Designing a nanobody against ribosomal protein eL22B

The surface this nanobody covers on eL22B, a large ribosomal subunit protein from Dictyostelium discoideum, consists of a short helical stretch, a loop from early in the chain, and a strand end that runs into the C-terminal tail. It mixes exposed hydrophobic side chains with charged ones.

Target sequence: MPNVQKTVVKKSHKFVIDCTAPAGKIVDVAAFEKYLHDRIKVDNKVSNLGSNVVISKDKSKIIINTTIPFSKRYLKYLTKKFLKFKQIRDFLRVVATTKNTYELRYFNIGDSESQE

Starting nanobody: QVQLQESGGGLVQAGGSLRLSCTTSGRTSILAILSWFRQAPGEEREFVGAILLSPDSTYYADSVKGRFTISRDNAKNTFYLQMNSLKTEDTAVYYCAARPRRGEASDGRYAYWGQGTQVTVSS

The two are predicted to dock like this:
């Protein structure tokens, strides 16, 4: 049999960017979702997601499902770029909470830096 | 360098209102957060509230939520603490403070402080 139809099981990867803390105050989650959609490169080309990278929103969380190799650190980079673009980078950290998840957290706004 | 100066402190009866001002000068473009802190005699300095610069988002300590409001007048380089429904527990020296942007010297902490203004709430 020269070619039996092989069922190729594509590995899927799910990533989450949790915007719960700043959503509705300083982060517009819909704008962030669009930014990721427009800026993620596939085959070195922006706006080329097709079915290989699917970006969705669940309340204040951005969900990225991929069937191609995809870097979690690339999402961190784009997230930081978005925060800088919106001039809110000074207020939020991008924190890895699980192997698949980043969380946007405020800096400790009320910390006065007291000694002891 | 940034200079901060508070004004508007004084004596007020419980249930009354008072507005504090903090005027900023110098290299104010390096700032990211403007905040109010307070310190009663023998107590540690405590956070009252903050305003994030661009956008103007505000945050308050639980003890003052609903009673205190922070606002800003960029034309006057001034931000305010409007204190309503004052309680004797609000008696303290009030300080304004500023935290610089990430990447500036002293970023991540309040590097600039005013001298303080006394607020005394009598029963």
């Amino acid at each position: 049999m020269p070619n039996v139809q092989k069922t190729v099981v594509k590995k899927s990867h799910k990533f989450v960017i949790d915007c719960t803390a700043p959503a509705g105050k300083i982060v517009d989650v819909a704008a962030f979702e669009k930014y990721l959609h427009d800026r993620i490169k596939v085959d070195n080309k922006v706006s080329n997601l097709g079915s290989n990278v699917v970006i969705s929103k669940d309340k204040s969380k951005i969900i990225i499902n991929t069937t191609i190799p995809f870097s979690k650190r690339y999402l961190k980079y784009l997230t930081k770029k978005f925060l800088k673009f919106k001039q809110i980078r000074d207020f939020l950290r991008v924190v890895a909470t699980t192997k698949n998840t980043y969380e946007l957290r405020y800096f400790n706004i009320g910390d006065s830096e007291s000694q002891e | 360098q940034v200079q901060l100066q508070e004004s508007g402190g004084g004596l007020v009866q419980a249930g009354g209102s008072l507005r504090l001002s903090c005027t900023t000068s110098g290299r104010t473009s390096i700032l990211a957060i403007l905040s109010w802190f307070r310190q009663a005699p023998g107590e540690e300095r405590e956070f009252v509230g903050a305003i994030l610069l661009s956008p103007d988002s505000t945050y308050y300590a639980d003890s003052v939520k609903g009673r205190f409001t922070i606002s800003r007048d960029n034309a006057k380089n001034t931000f305010y603490l409007q204190m309503n429904s004052l309680k004797t527990e609000d008696t303290a020296v009030y300080y304004c403070a500023a935290r610089p942007r990430r990447g500036e010297a002293s970023d991540g902490r309040y590097a600039y402080w005013g001298q303080g203004t006394q607020v005394t709430v009598s029963s």

Residues are numbered sequentially along each chain, with no antibody numbering scheme. All structures and binding effects here are computed rather than measured, and they could be mistaken.

At the start, the binder's Ile33 and Leu52 rest against target Phe91, and its Tyr59 meets target Lys25, Tyr106 and Ile109. CDR3 reaches target Asp90 and Phe107, while framework residues Phe37, Phe47 and Trp113 support the target's tail. Each design is built on and compared with the reference, meaning the best design so far.

Q: How would you characterise the effect of Leu52Phe on binding?

A: Unfavourable: predicted binding suffers. Leu52, in CDR2, lies against target Phe91, and with phenylalanine in its place the binder has no reliable modelled position. Two aromatic rings can pack well together, but this spot may suit the shape of leucine more closely. The starting design remains the reference.

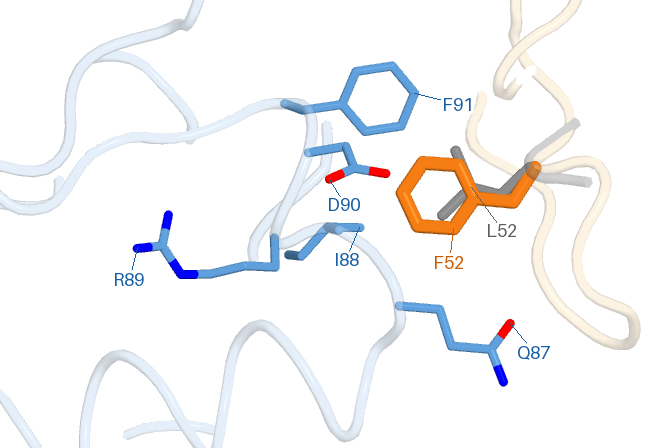
Leu52Phe near target Ile88, Asp90 and Phe91, with the old binder laid onto the new pose, the old side chain gray, the new one orange and target residues blue. The close-ups each come from a single predicted structure, whose polar contacts are dashed; the description keeps to bonds found in a majority of the models.

Q: Quick question: does Ala105Ser make the nanobody bind better?

A: No, predicted binding stays about the same. Neither side chain at this CDR3 position keeps a contact with the target, so the added hydroxyl has no evident partner there. Elsewhere, binder Tyr110 gains a backbone hydrogen bond to target Ser114, while some packing against target Ile109 and Arg89 disappears. The mutation is not kept.

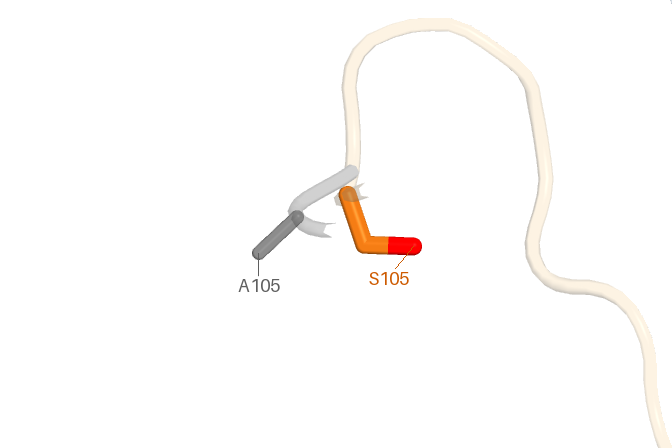
Ala105Ser, with no target residue near enough to draw.

Q: If Arg102Leu went into the binder, would the complex be more or less stable?

A: More stable, by prediction. Arg102, in CDR3, lies against target Arg89, Asp90 and Phe107, which puts its positive charge beside that of Arg89. Leucine keeps the packing with the latter two and the hydrogen bond from its own backbone to target Asp90. The gain probably comes from removing repulsion while leaving a hydrophobic side chain against the ring. This design becomes the reference.

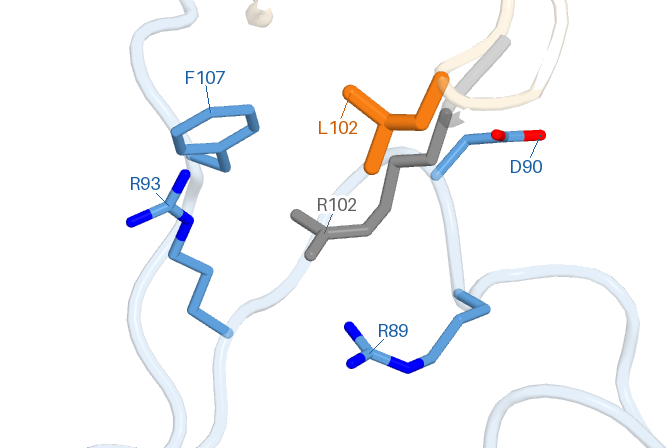
Arg102Leu with target Arg89, Asp90, Arg93 and Phe107.

Q: Can a design with Ser35Ile, Leu52Ile, Leu53Lys and Arg99Met out-bind the reference?

A: No, it is predicted to fall far short. In the reference, Arg99 in CDR3 hydrogen-bonds to the target backbone at Asp90 and Phe107, and binder Leu52 touches target Ile26 and Phe91. Ser35 in CDR1 only grazes target Ile109, and Leu53 in CDR2 has no lasting contact. The mutant cannot be placed with confidence. Methionine cannot replace arginine's side-chain hydrogen bonds, a plausible cause, though any of the mutations could contribute. All are dropped.

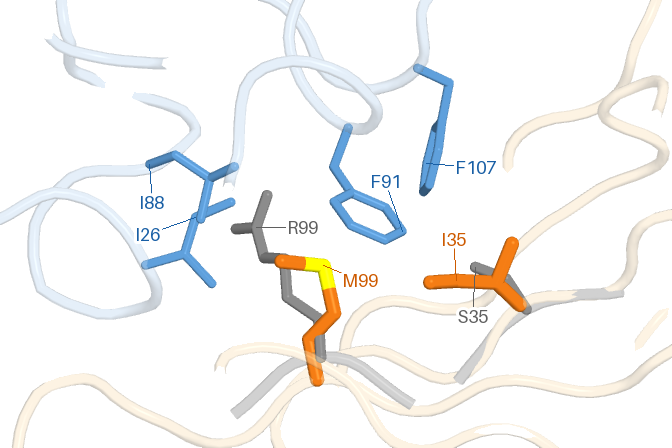
Arg99Met and Ser35Ile with target Ile26, Ile88, Phe91 and Phe107, the old binder overlaid on the new pose.

Q: Does Asp107Pro sacrifice binding strength?

A: No, modelled strength is preserved. This CDR3 aspartate only brushes target Phe107, and proline is similarly peripheral, brushing target Gln115 as well. Binder Arg101 loses its salt bridge to target Asp90, while binder Arg99 gains a hydrogen bond to the backbone of target Asn108, changes that may offset each other. The reference stays as it is.

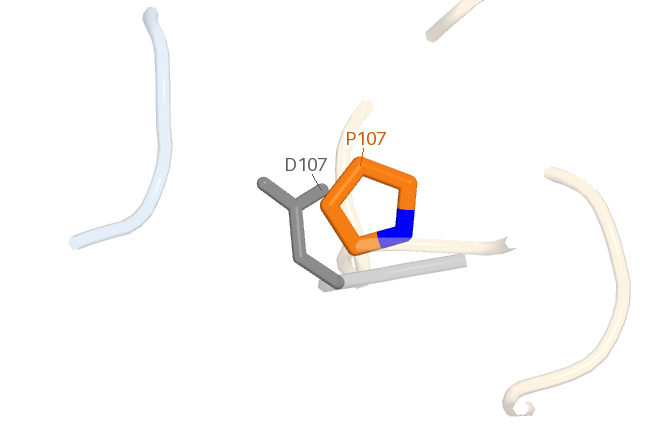
Asp107Pro, with no target residue within drawing range.

Q: Do Ser35Leu, Leu52Met and Arg99Met undermine what the reference already does well?

A: Yes, they severely undermine predicted binding. No dependable arrangement emerges once binder Leu52, which contacts target Ile26 and Phe91, and binder Arg99, which bonds to the target backbone, are replaced along with Ser35. Leucine at position 35 also adds bulk near target Ile109. Lost hydrogen bonds, altered shape and crowding are all possible causes, and this design cannot separate them. It is set aside.

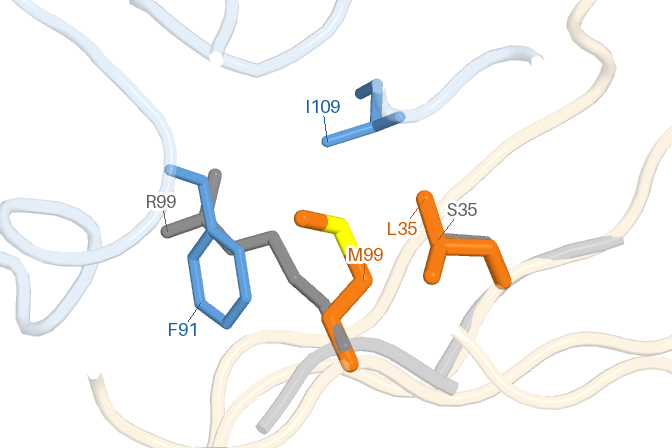
Arg99Met and Ser35Leu with target Phe91 and Ile109, the old binder superimposed on the new pose.

Q: What is the effect of Pro55Phe, Arg99Met, Arg101Tyr and Gly108Trp on binding?

A: Very unfavourable: computed binding suffers greatly. In the reference, Pro55 in CDR2 sits against target Ile26 and Ile88. In CDR3, Arg99 bonds to the target backbone, Arg101 pairs with target Asp90, and Gly108 skims target Phe107 and Asn108. The mutant has no convincing docked position. Removing both arginines while adding large rings may cost polar contacts and crowd the interface. None of these mutations is carried forward.

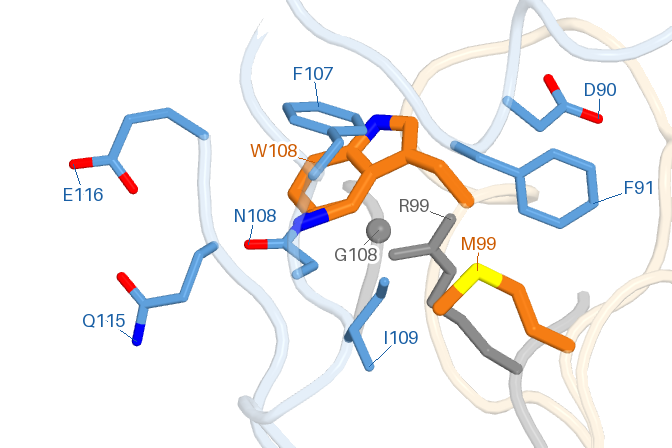
Arg99Met and Gly108Trp with target residues including Asp90, Phe91, Phe107 and Asn108.

Q: Do Pro55Val, Glu104Tyr and Gly108Pro make the nanobody bind better?

A: Yes, predicted binding goes up by a large margin. Binder Pro108 settles against target Phe107, which glycine hardly reaches. Binder Val55 touches target Ile26 and Ile88 more lightly than proline does, and CDR3 position 104 makes no steady contact before or after. Binder Ser54 also gains a hydrogen bond to the backbone of target Gln87. Proline may help by covering the ring and stiffening CDR3, but the credit belongs to the group. This design is the new reference.

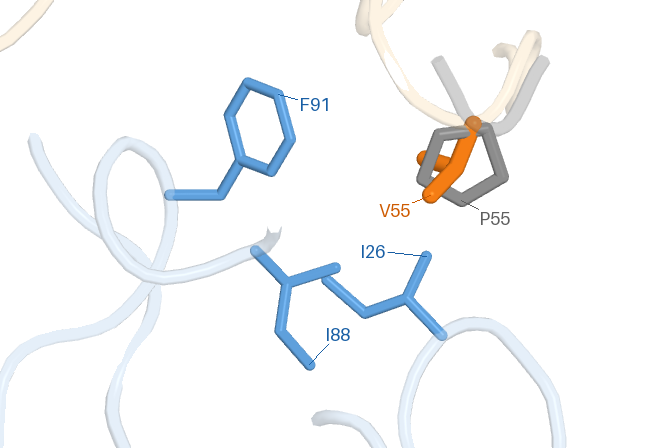
Pro55Val with target Ile26, Ile88 and Phe91.

Q: With Ser57Val in the binder, would the complex be more or less stable?

A: About equally stable in the model. Serine at this CDR2 position scarcely meets target Lys25 and Ile26, whereas valine packs against both. However, binder Arg99 loses its hydrogen bond to the backbone of target Asp90, and binder Asp107 comes near the like charge of target Glu116 while bonding to target Ser114. The gains and losses may cancel. The reference is unchanged.

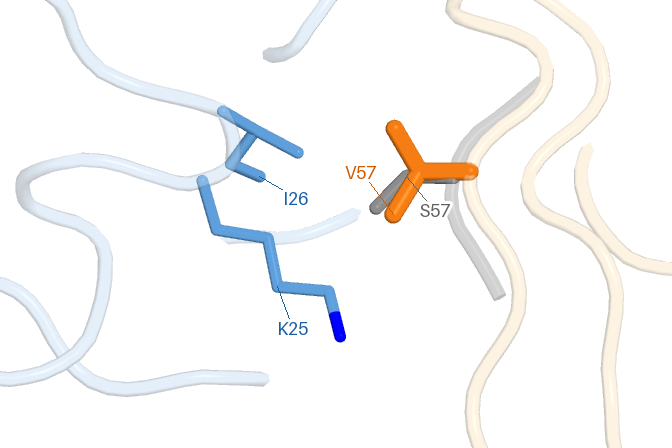
Ser57Val with target Lys25 and Ile26.

Q: Can the variant carrying Leu53Val, Tyr59Trp, Arg99Glu and Arg109Asn out-bind the reference?

A: No, its computed binding falls far short. Tyr59 in CDR2 normally lies against target Lys25 and Tyr106 and hydrogen-bonds to the latter. Binder Leu53 grazes target Phe91, and Arg109 in CDR3 touches target Ser114. After mutation, the binder's placement is too uncertain to read contacts from. Tryptophan lacks tyrosine's hydroxyl, and glutamate at 99 could repel target Asp90, whose backbone the arginine bonds to, but neither explanation is tested alone. The design is discarded.

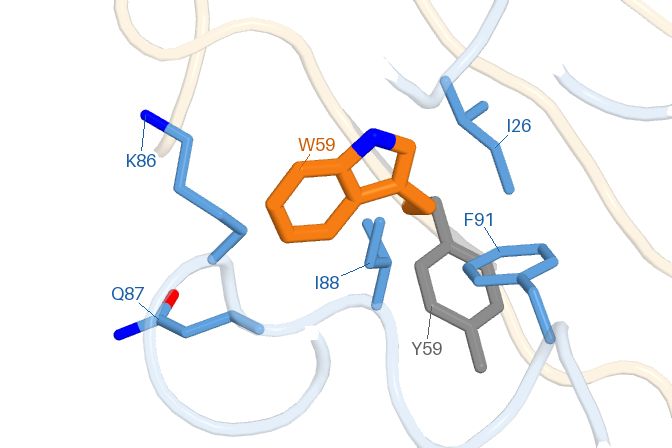
Tyr59Trp with target Ile26, Lys86, Gln87, Ile88 and Phe91, the old binder laid over the new pose.

Q: Does combining Ser29Asp, Ser57Val, Ala105Ser and Asp107Pro sacrifice binding strength?

A: No, predicted strength improves. Binder Val57 again fits against target Lys25 and Ile26. Asp29 in CDR1, and Ser105 and Pro107 in CDR3, make no lasting target contact, so contacts alone do not explain the gain. All but Ser29Asp have tied when tried singly, which suggests either a contribution from that mutation or an effect of the combination. All four enter the reference.

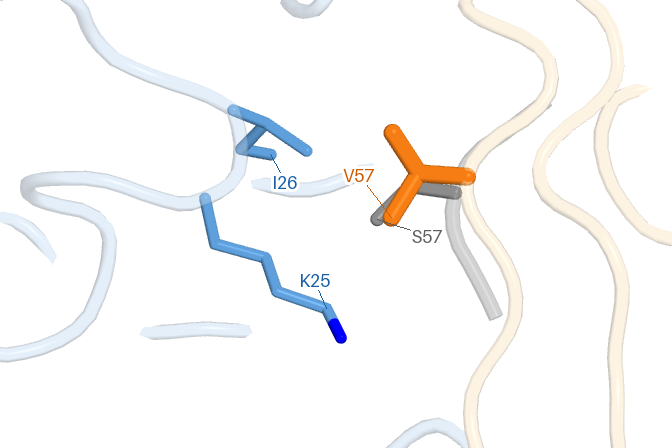
Ser57Val beside target Lys25 and Ile26.

Q: Does Ala111Lys undermine what the reference does well against the target?

A: No, it is predicted to keep pace. Neither alanine nor lysine at this CDR3 position holds a target contact. Small additions appear elsewhere, including the salt bridge between binder Arg101 and target Asp90, without a net benefit. Alanine stays.

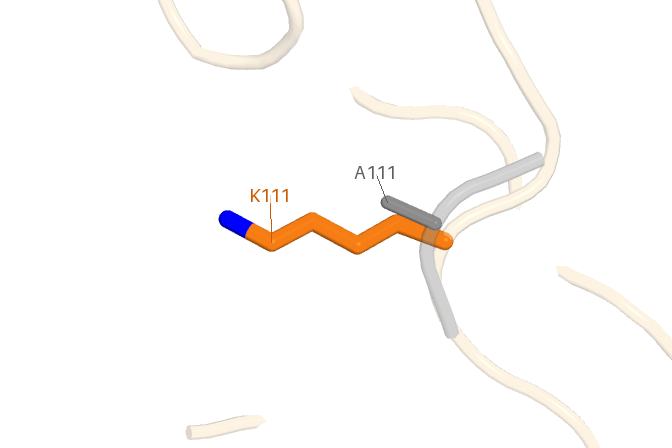
Ala111Lys, with no target residue close enough to show.

Q: How would you characterise the effect of Tyr59Leu, Arg99Phe and Tyr110His?

A: Unfavourable: modelled binding suffers. Binder Leu59 still touches target Tyr106 but lacks tyrosine's hydrogen bond and its reach to target Lys25 and Ile109. Binder Phe99 trades a hydrogen bond to the target backbone for packing against target Phe107 and Ile109. In CDR3, His110 engages target Glu113, where tyrosine engages target Ile109 and Asp111. The binder shifts, and its Phe37 and Phe47 lose contacts with the tail. New contacts with target Glu116 apparently do not compensate, and the reference stands.

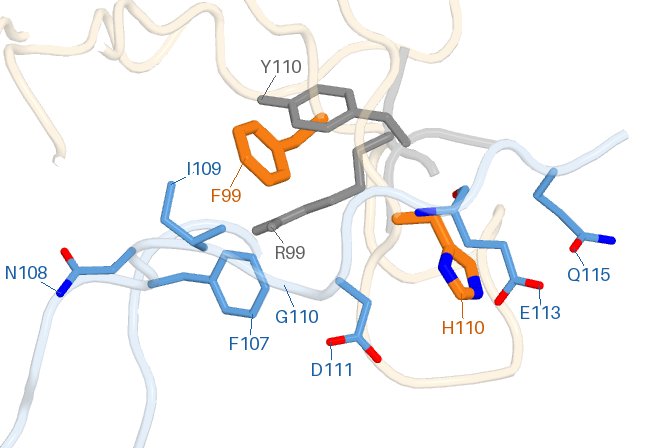
Arg99Phe and Tyr110His with target residues including Phe107, Ile109, Asp111 and Glu113.

Q: Do Val57Phe, Ser105Ala and Pro108Gly make the nanobody bind better?

A: No, it is predicted to bind worse. Binder Phe57 meets target Lys25 and Ile26 as valine does, but neighbouring Thr58 and Tyr59 lose their contacts with that lysine. Binder Gly108 only skims target Phe107, and binder position 105 remains out of contact. The bulkier ring, the missing proline or both may be responsible. These mutations are not kept.

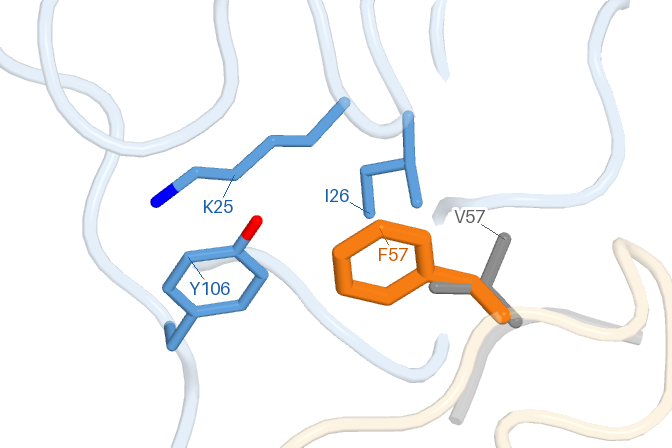
Val57Phe with target Lys25, Ile26 and Tyr106.

The best design overall carries Ser29Asp, Pro55Val, Ser57Val, Arg102Leu, Glu104Tyr, Ala105Ser, Asp107Pro and Gly108Pro. It is predicted to bind far better than the start, with a confidently modelled interface.

Final nanobody: QVQLQESGGGLVQAGGSLRLSCTTSGRTDILAILSWFRQAPGEEREFVGAILLSVDVTYYADSVKGRFTISRDNAKNTFYLQMNSLKTEDTAVYYCAARPRLGYSSPPRYAYWGQGTQVTVSS

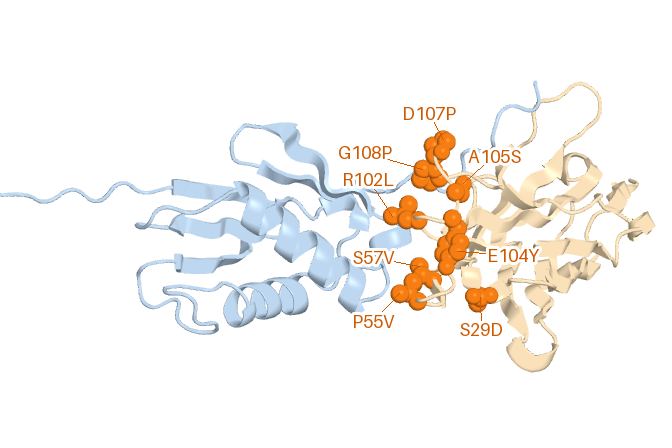
The whole final complex, with the target pale blue, the binder pale orange and side chains that differ from the start as orange spheres.

For this target, the predictions favour closely fitting hydrophobic side chains on the binder: Leu52 against target Phe91, Ile26 and Ile109, and uncharged Leu102 beside target Arg89 and Phe107. Single mutations support both choices. Binder Pro108 against target Phe107, and binder Val57 against target Lys25 and Ile26, are favoured only as parts of combinations.

The predictions also favour keeping the binder's hydrogen-bonding residues, with Tyr59 bonded to target Tyr106 and Ser54, Arg99 and Tyr110 bonded to the target backbone, along with the framework aromatics that support the tail. They argue against phenylalanine at binder position 52 and arginine at 102. Replacing binder Arg99 or Tyr59 also looks risky: every design that does so has weaker predicted binding, although each carries other mutations too.